# Editing a nanobody against an HTH hxlR-type domain-containing protein

The target, an HTH hxlR-type domain-containing protein: MSKKCPIEYTISLISGKWKIMLIKELSKEPMRYGELLKEIPIISPKVLVQHLRELEKDKLIKREIFPEIPPRVEYSLSDKGRSLYNIFLELRKWGLAEDNEELVECNFCKKCQILL

The starting nanobody: QVQLVESGGGLVQAGGSLRLSCAASGFSVSDYDMAWFRRAPGKEREFVAAIMWSDGSTYYADSVKGRFTISRDHAKNTVSLQMNSLRPEDTAVYYCAAVFLLLENPASEDEYDYWGQGTRVTVSA

Predicted structure:
Amino acid sequence: MSKKCPIEYTISLISGKWKIMLIKELSKEPMRYGELLKEIPIISPKVLVQHLRELEKDKLIKREIFPEIPPRVEYSLSDKGRSLYNIFLELRKWGLAEDNEELVECNFCKKCQILL
Amino acid sequence: QVQLVESGGGLVQAGGSLRLSCAASGFSVSDYDMAWFRRAPGKEREFVAAIMWSDGSTYYADSVKGRFTISRDHAKNTVSLQMNSLRPEDTAVYYCAAVFLLLENPASEDEYDYWGQGTRVTVSA
Repeated sequence: MSKKCPIEYTISLISGKWKIMLIKELSKEPMRYGELLKEIPIISPKVLVQHLRELEKDKLIKREIFPEIPPRVEYSLSDKGRSLYNIFLELRKWGLAEDNEELVECNFCKKCQILL
Repeated sequence: QVQLVESGGGLVQAGGSLRLSCAASGFSVSDYDMAWFRRAPGKEREFVAAIMWSDGSTYYADSVKGRFTISRDHAKNTVSLQMNSLRPEDTAVYYCAAVFLLLENPASEDEYDYWGQGTRVTVSA
């Protein structure tokens, strides 16, 4: 009987080039699809759609429809997605302890994050 | 191949009820955002209701809110529109629509990739 390591499971939810970037952007505030494209200009529309779908399927983000004229869709972190903050903080701390000059500063927005 | 087939249309008196059904093939209704649109005679097609794949949350046009209910049935792979308190203004051809992920505006026809052929609903005074 196959069982999955909890660490392996957690990594599988956030792995890849774009998912951490998307979670970081959505930690700042809810965003519309067009705003996400502007904040991550190197991501293609097709790749963005696929990653938004995967993050929603994994319940890390949510969509809401707001009744206005015209109505709009916004993406935001779910409670589950927000709970990753301390995990990301520890990953960042571990990475910063490396003597690797290729690393750059990577911070989550403190004023915008509910996960504090 | 993806197909959407509507059924359940017909003639009904004002104040009555109808239930429309949209049978999907080629995908699961649980995996797509789904919607109903309608086209009244001489008018542009307009949004009626949508249901999101992820949590089943719904959104309705103001003109039908409180009277119409969109729902889905995973076992039959269908999306339904329960229409109560029907009015002559509800007379239209009703269309089922689907897309992998709603992005910006659920009421925009351009959001949806797949469409049914429509089912006619006539509400007599």

The target site combines helix residues (Tyr33, Val49, Arg53, Glu56, Lys57), strand residues (Arg63, Ile65, Phe66, Arg72, Val73, Tyr75) and the loop residues Pro67 and Pro71. The binder meets it with three loops, CDR1, CDR2 and CDR3. Numbering runs sequentially along each chain rather than by an antibody scheme, and every edit is to the binder. All structures and binding changes here are computed, with no confirmation by measurement.

1. Aspartate goes in place of Asn105, a CDR3 residue resting against target Pro71. The predicted classification is affinity-reducing. The aspartate only grazes target Pro70 and Pro71, and binder Asp31 loses its salt bridge to target Arg53. A charge probably gains little beside nonpolar proline rings.

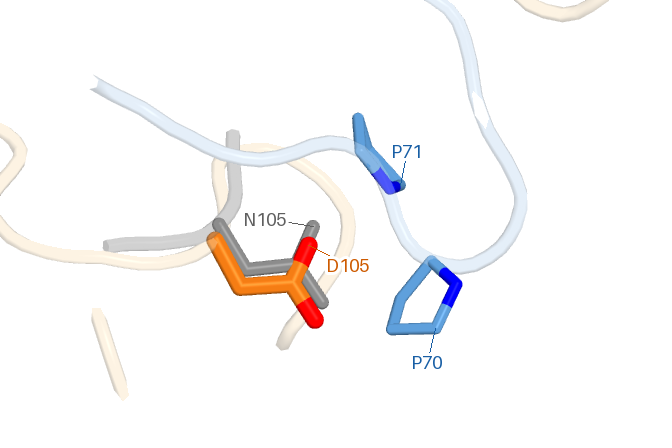
Aspartate (orange) in place of Asn105 (gray), with target Pro70 and Pro71 (blue). Throughout, dashed lines are the polar contacts of just the one model drawn; the description keeps to bonds found in a majority of the models.

2. Arginine goes in place of Asp33, which forms a salt bridge from CDR1 to target Arg63. Given this edit, the binder is expected to bind far worse. No reliable bound arrangement emerges, plausibly because an attractive charge pair becomes a repulsive one.

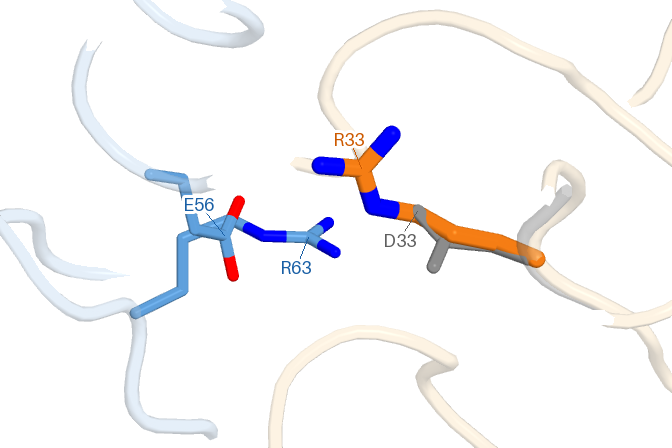
Arginine in place of Asp33, laid onto the earlier pose, with target Glu56 and Arg63.

3. This trial puts tyrosine in place of Asp31 and isoleucine in place of Leu101. In CDR1, Asp31 holds target Arg53 by a salt bridge and a backbone hydrogen bond; in CDR3, Leu101 touches target Val49 and Arg63. Predicted binding trails the current lead's by a wide margin. The pose is uncertain, and either lost charge or altered branching could be responsible.

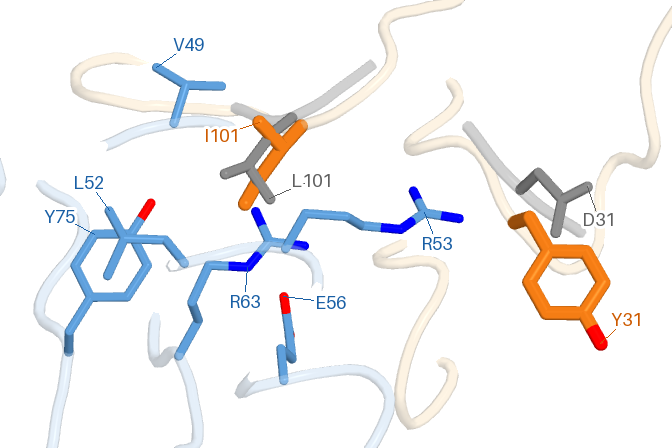
Isoleucine in place of Leu101 and tyrosine in place of Asp31, with target Val49, Arg53 and Arg63.

4. Isoleucine goes in place of both Tyr59 and Leu102. In CDR2, Tyr59 lies against target Ile65, Pro67 and Pro71; in CDR3, the Leu102 backbone hydrogen-bonds to target Arg63 and Tyr75. The pair leaves predicted affinity about as it is. Both isoleucines keep those contacts, which may explain the tolerance despite small shifts elsewhere in CDR3. Neither edit is kept.

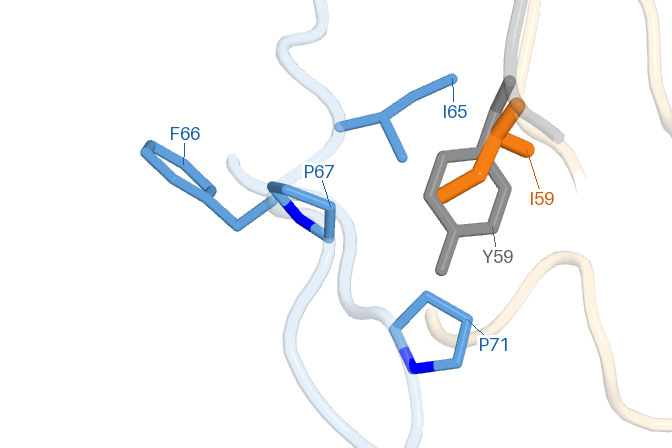
Isoleucine in place of Tyr59, with target Ile65, Pro67 and Pro71.

5. Threonine in place of Asp31, a partner of target Arg53, accompanies aspartate in place of Asn105, beside target Pro71. If the binder takes on both, engagement is expected to be severely impaired. The model cannot place it with confidence. Asp105 is already unfavorable alone, and removing the charge at position 31 may add to the cost.

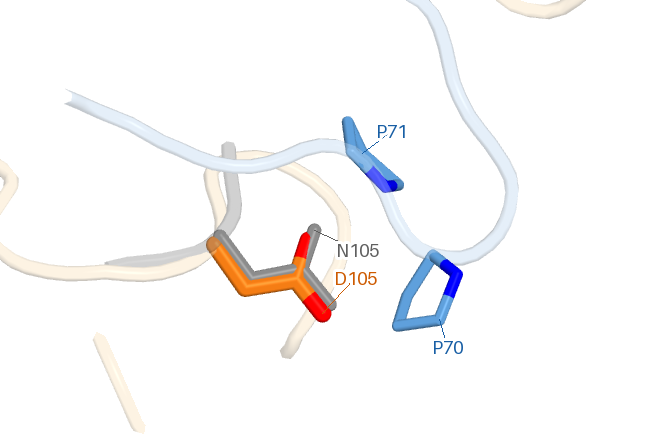
Aspartate in place of Asn105, with target Pro70 and Pro71.

6. Tyrosine goes in place of Glu104, a CDR3 residue that touches target Tyr33 and hydrogen-bonds to the backbones of target Gly34 and Val73. Grafting it onto the current lead greatly loosens the predicted grip. No dependable pose results; the ring may fit poorly where the slimmer glutamate sits.

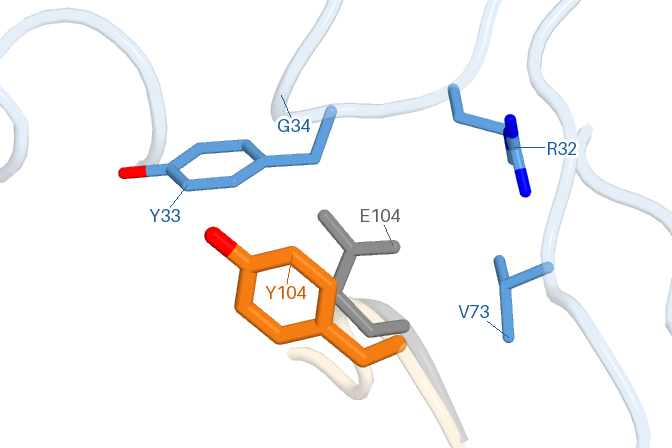
Tyrosine in place of Glu104, with target Tyr33, Gly34 and Val73.

7. Isoleucine in place of Tyr59 now comes alone, at the contact with target Ile65, Pro67 and Pro71. The computed verdict is roughly affinity-neutral. Isoleucine reaches the same residues, suggesting that nonpolar contact suffices without the ring or hydroxyl. The starting design remains the current lead.

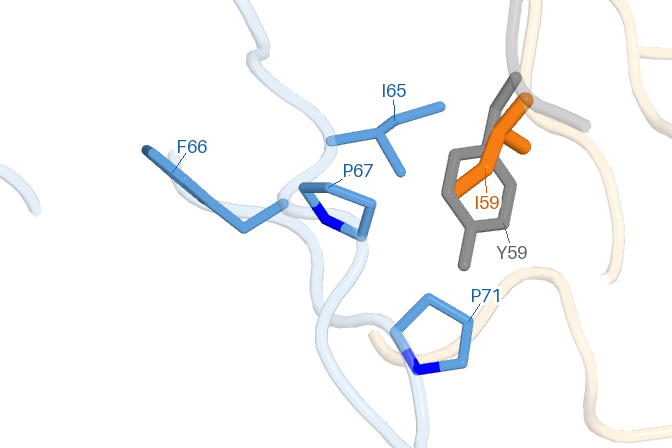
Isoleucine in place of Tyr59, with target Ile65, Phe66, Pro67 and Pro71.

8. Isoleucine in place of Tyr59 returns with glutamate in place of Leu101, whose side chain meets target Val49 and Arg63. Given these edits, the binder is predicted to bind better. Ile59 keeps the tyrosine's contacts, while Glu101 forms a salt bridge to target Arg63 and a hydrogen bond to target Tyr75. These apparently outweigh the nearby negative charge of target Glu56 and losses elsewhere, including binder Asp31's salt bridge. Since Ile59 alone is neutral, the glutamate probably supplies the gain. Both edits carry forward.

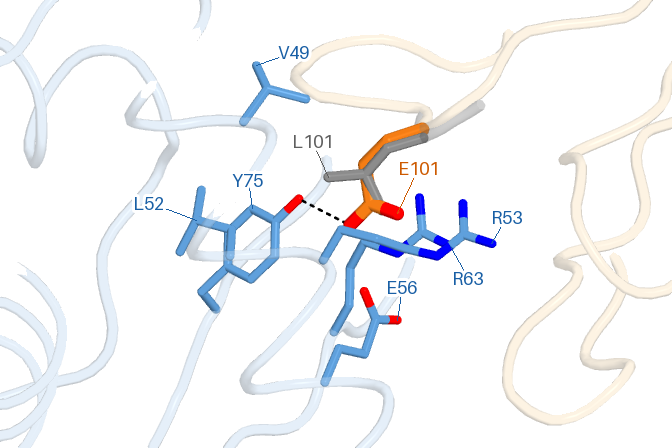
Glutamate in place of Leu101, with target Glu56, Arg63 and Tyr75.

9. Alanine goes in place of Thr58, a CDR2 residue without lasting target contact, and phenylalanine in place of Pro106, a CDR3 residue touching target Ile65, Pro71 and Val73. Modelled binding surpasses that of the current lead. Ala58 stays clear of the target, Phe106 covers target Ile65, Pro67 and Pro71, and binder Ser54 lets go of target Glu56. An aromatic ring plausibly suits that nonpolar patch, but neither edit is tested alone. Both are kept.

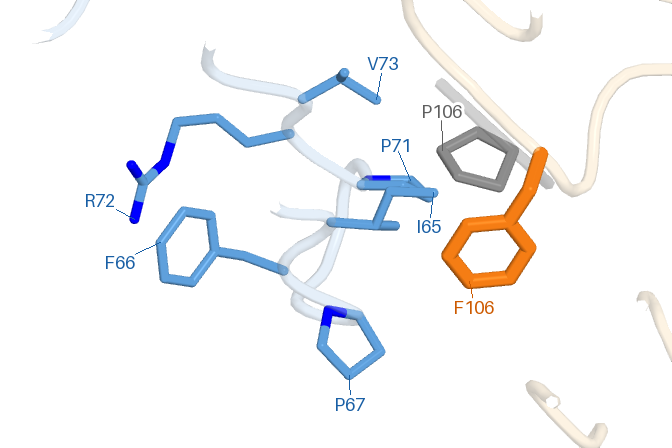
Phenylalanine in place of Pro106, with target Ile65, Pro67, Pro71 and Val73.

10. Tryptophan goes in place of Asp31, whose backbone bonds to target Arg53, and leucine in place of Glu104, which now only brushes target Tyr33, Pro71, Arg72 and Val73. The pair sharply weakens predicted affinity. The binder's placement is unresolved. Trading two acids for hydrophobic groups may suit this arginine-rich site poorly.

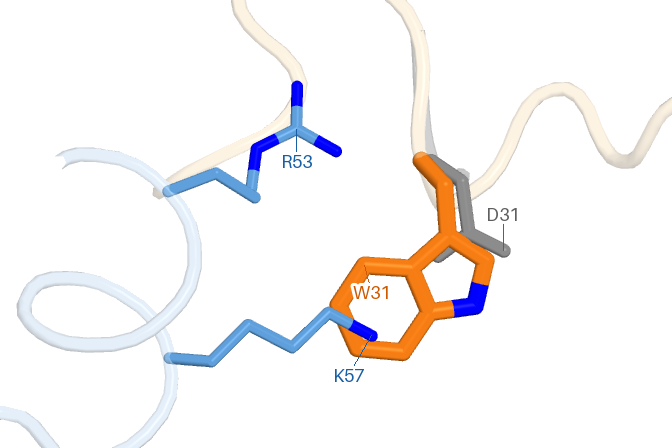
Tryptophan in place of Asp31, laid onto the earlier pose, with target Arg53 and Lys57.

11. CDR3 receives leucine in place of Phe100, which lies against target Val49 and Arg53, and valine in place of Leu103, which meets target Tyr33 and Val49. With both, engagement is expected to be greatly impaired. Val103 keeps its partners, but Leu100 misses target Val49, and binder Glu101 loses a salt bridge that it makes to target Arg53 in the current lead. The smaller side chains may fill the surface less well.

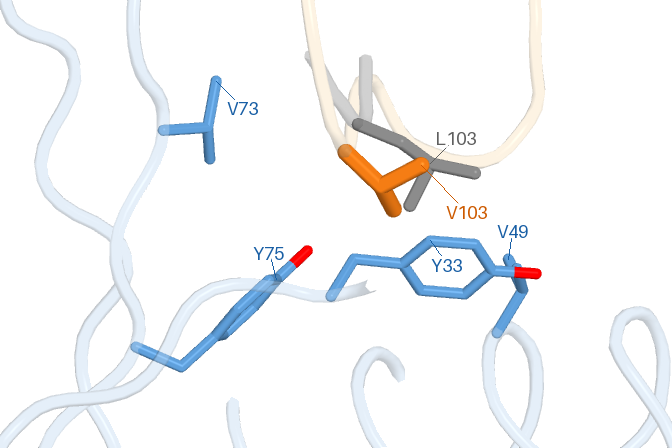
Valine in place of Leu103, with target Tyr33 and Val49.

12. Aspartate goes in place of Trp53, whose ring extends from CDR2 across target Arg53, Glu56 and Lys57. This graft markedly loosens the modelled grip. No trustworthy pose is found. A short acid probably cannot cover those long side chains, and it may repel target Glu56.

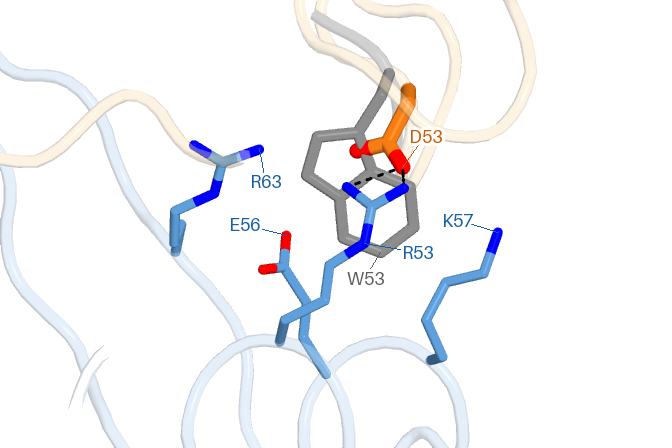
Aspartate in place of binder Trp53, with target Arg53, Glu56 and Lys57.

13. Glutamine goes in place of Glu101, which bridges target Arg53 and Arg63, and isoleucine in place of Phe106, which covers target Ile65, Pro67 and Pro71. The predicted classification is strongly affinity-reducing. The complex is too uncertain to read. Glutamine cannot form salt bridges and isoleucine offers less surface, so either could contribute.

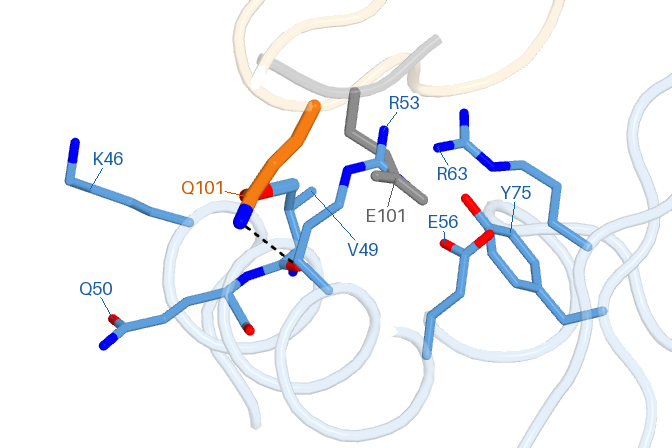
Glutamine in place of Glu101, with target Arg53, Glu56, Arg63 and Tyr75.

14. Tryptophan goes in place of Phe100, against target Val49 and Arg53, and proline in place of Asn105, against target Pro71. So edited, the binder is expected to bind much worse. It settles into no convincing pose. The larger ring might crowd the target helix, or proline might distort CDR3.

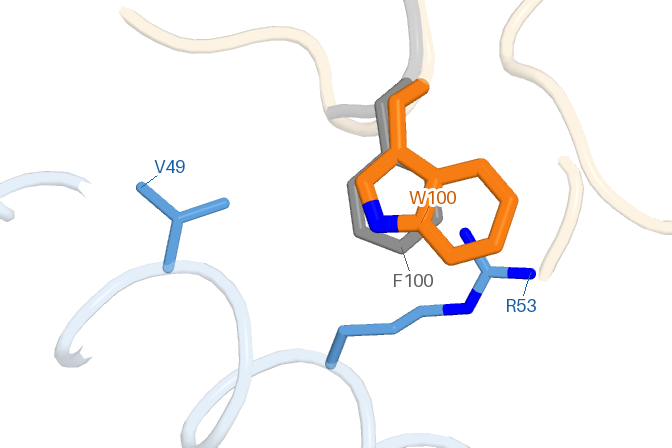
Tryptophan in place of Phe100, with target Val49 and Arg53.

15. Threonine goes in place of Leu102, whose backbone bonds to target Arg63, and phenylalanine in place of Leu103, beside target Tyr33 and Val49. Computed binding falls far behind the current lead's. Without a reliable structure, polarity at position 102 and bulk at 103 both remain possible causes.

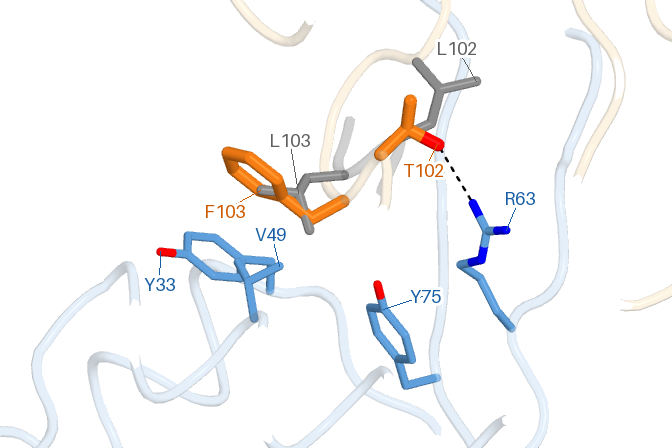
Phenylalanine in place of Leu103 and threonine in place of Leu102, with target Tyr33, Val49 and Arg63.

16. Phenylalanine goes in place of Glu104, which lightly touches target Tyr33, Pro71, Arg72 and Val73. The edit greatly weakens predicted affinity. The ring rests on target Tyr33, and binder Met52 and Ser54 regain contact with target Arg63 and Glu56, respectively, so the contacts do not explain the loss. Together with trial 6, this suggests that glutamate's charge or flexibility matters.

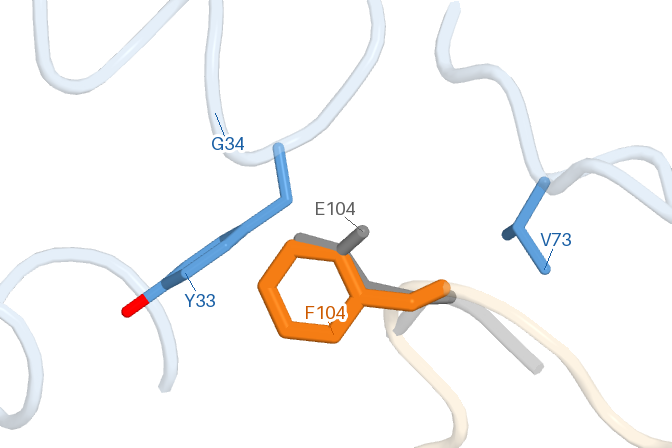
Phenylalanine in place of Glu104, with target Tyr33, Gly34 and Val73.

17. Isoleucine goes in place of Leu102, which holds target Arg63 through its backbone. If the binder takes this on, engagement is predicted to be enhanced. The backbone bond persists and binder Glu101 loses contact with target Val49, neither of which explains the gain. The same edit brings no evident benefit in trial 4, so its branching may help only in the altered loop. It carries forward.

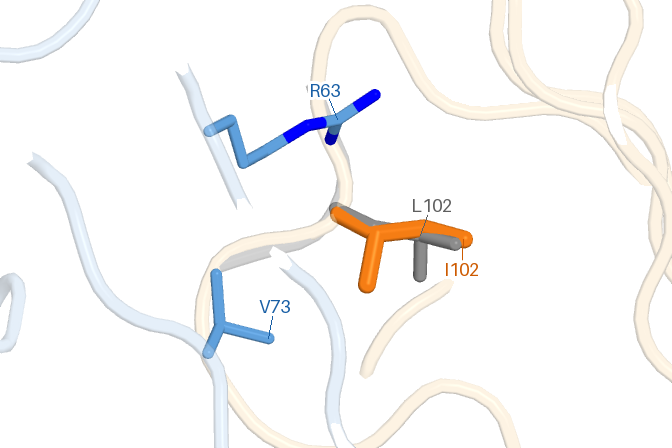
Isoleucine in place of Leu102, with target Arg63 and Val73.

18. Phenylalanine goes in place of Trp53, over target Arg53, Glu56 and Lys57, and methionine in place of Phe106, over target Ile65, Pro67 and Pro71. Grafting both onto the current lead greatly loosens its predicted grip. Phe53 keeps the same partners, Met106 misses target Pro67, and target Arg53 trades its salt bridge with binder Glu101 for one with Asp31. Reduced aromatic surface at either position could be the cause.

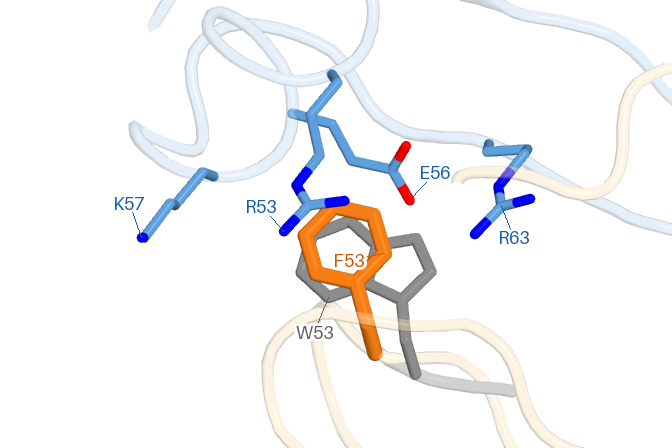
Phenylalanine in place of binder Trp53, with target Arg53, Glu56 and Lys57.

The best design overall comes from trial 17: QVQLVESGGGLVQAGGSLRLSCAASGFSVSDYDMAWFRRAPGKEREFVAAIMWSDGSAIYADSVKGRFTISRDHAKNTVSLQMNSLRPEDTAVYYCAAVFEILENFASEDEYDYWGQGTRVTVSA

It carries Ala58, Ile59, Glu101, Ile102 and Phe106. It is predicted to bind far better than the start, with a confidently modelled interface.

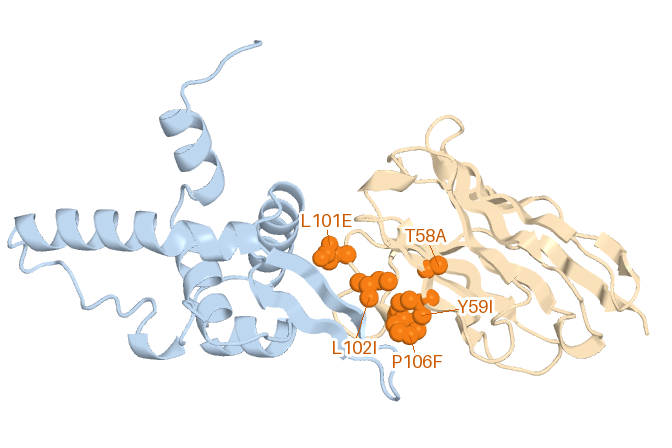
The final complex, with the target pale blue, the binder pale orange and side chains that differ from the start as orange spheres.

The predictions favor a binder that meets this target's basic residues with acids. Binder Asp33 pairs with target Arg63, Glu101 with target Arg53 and Arg63, and Asp31 with target Lys57, while the backbones of binder residues 31, 100 and 102 hydrogen-bond to those arginines.

Around these charges, they favor well-fitted nonpolar side chains: Trp53 and Phe100 along the target helix, Leu103 against target Tyr33 and Val49, and Phe106 over target Ile65, Pro67 and Pro71. The evidence at positions 31, 100, 103 and 106 comes only from paired edits. Position 59 accepts tyrosine or isoleucine, and position 102 prefers isoleucine in the final loop.

The predictions argue against reversing the charge at binder position 33, putting aspartate at 53 or 105, and replacing Glu104 with an aromatic residue, however light its contacts appear.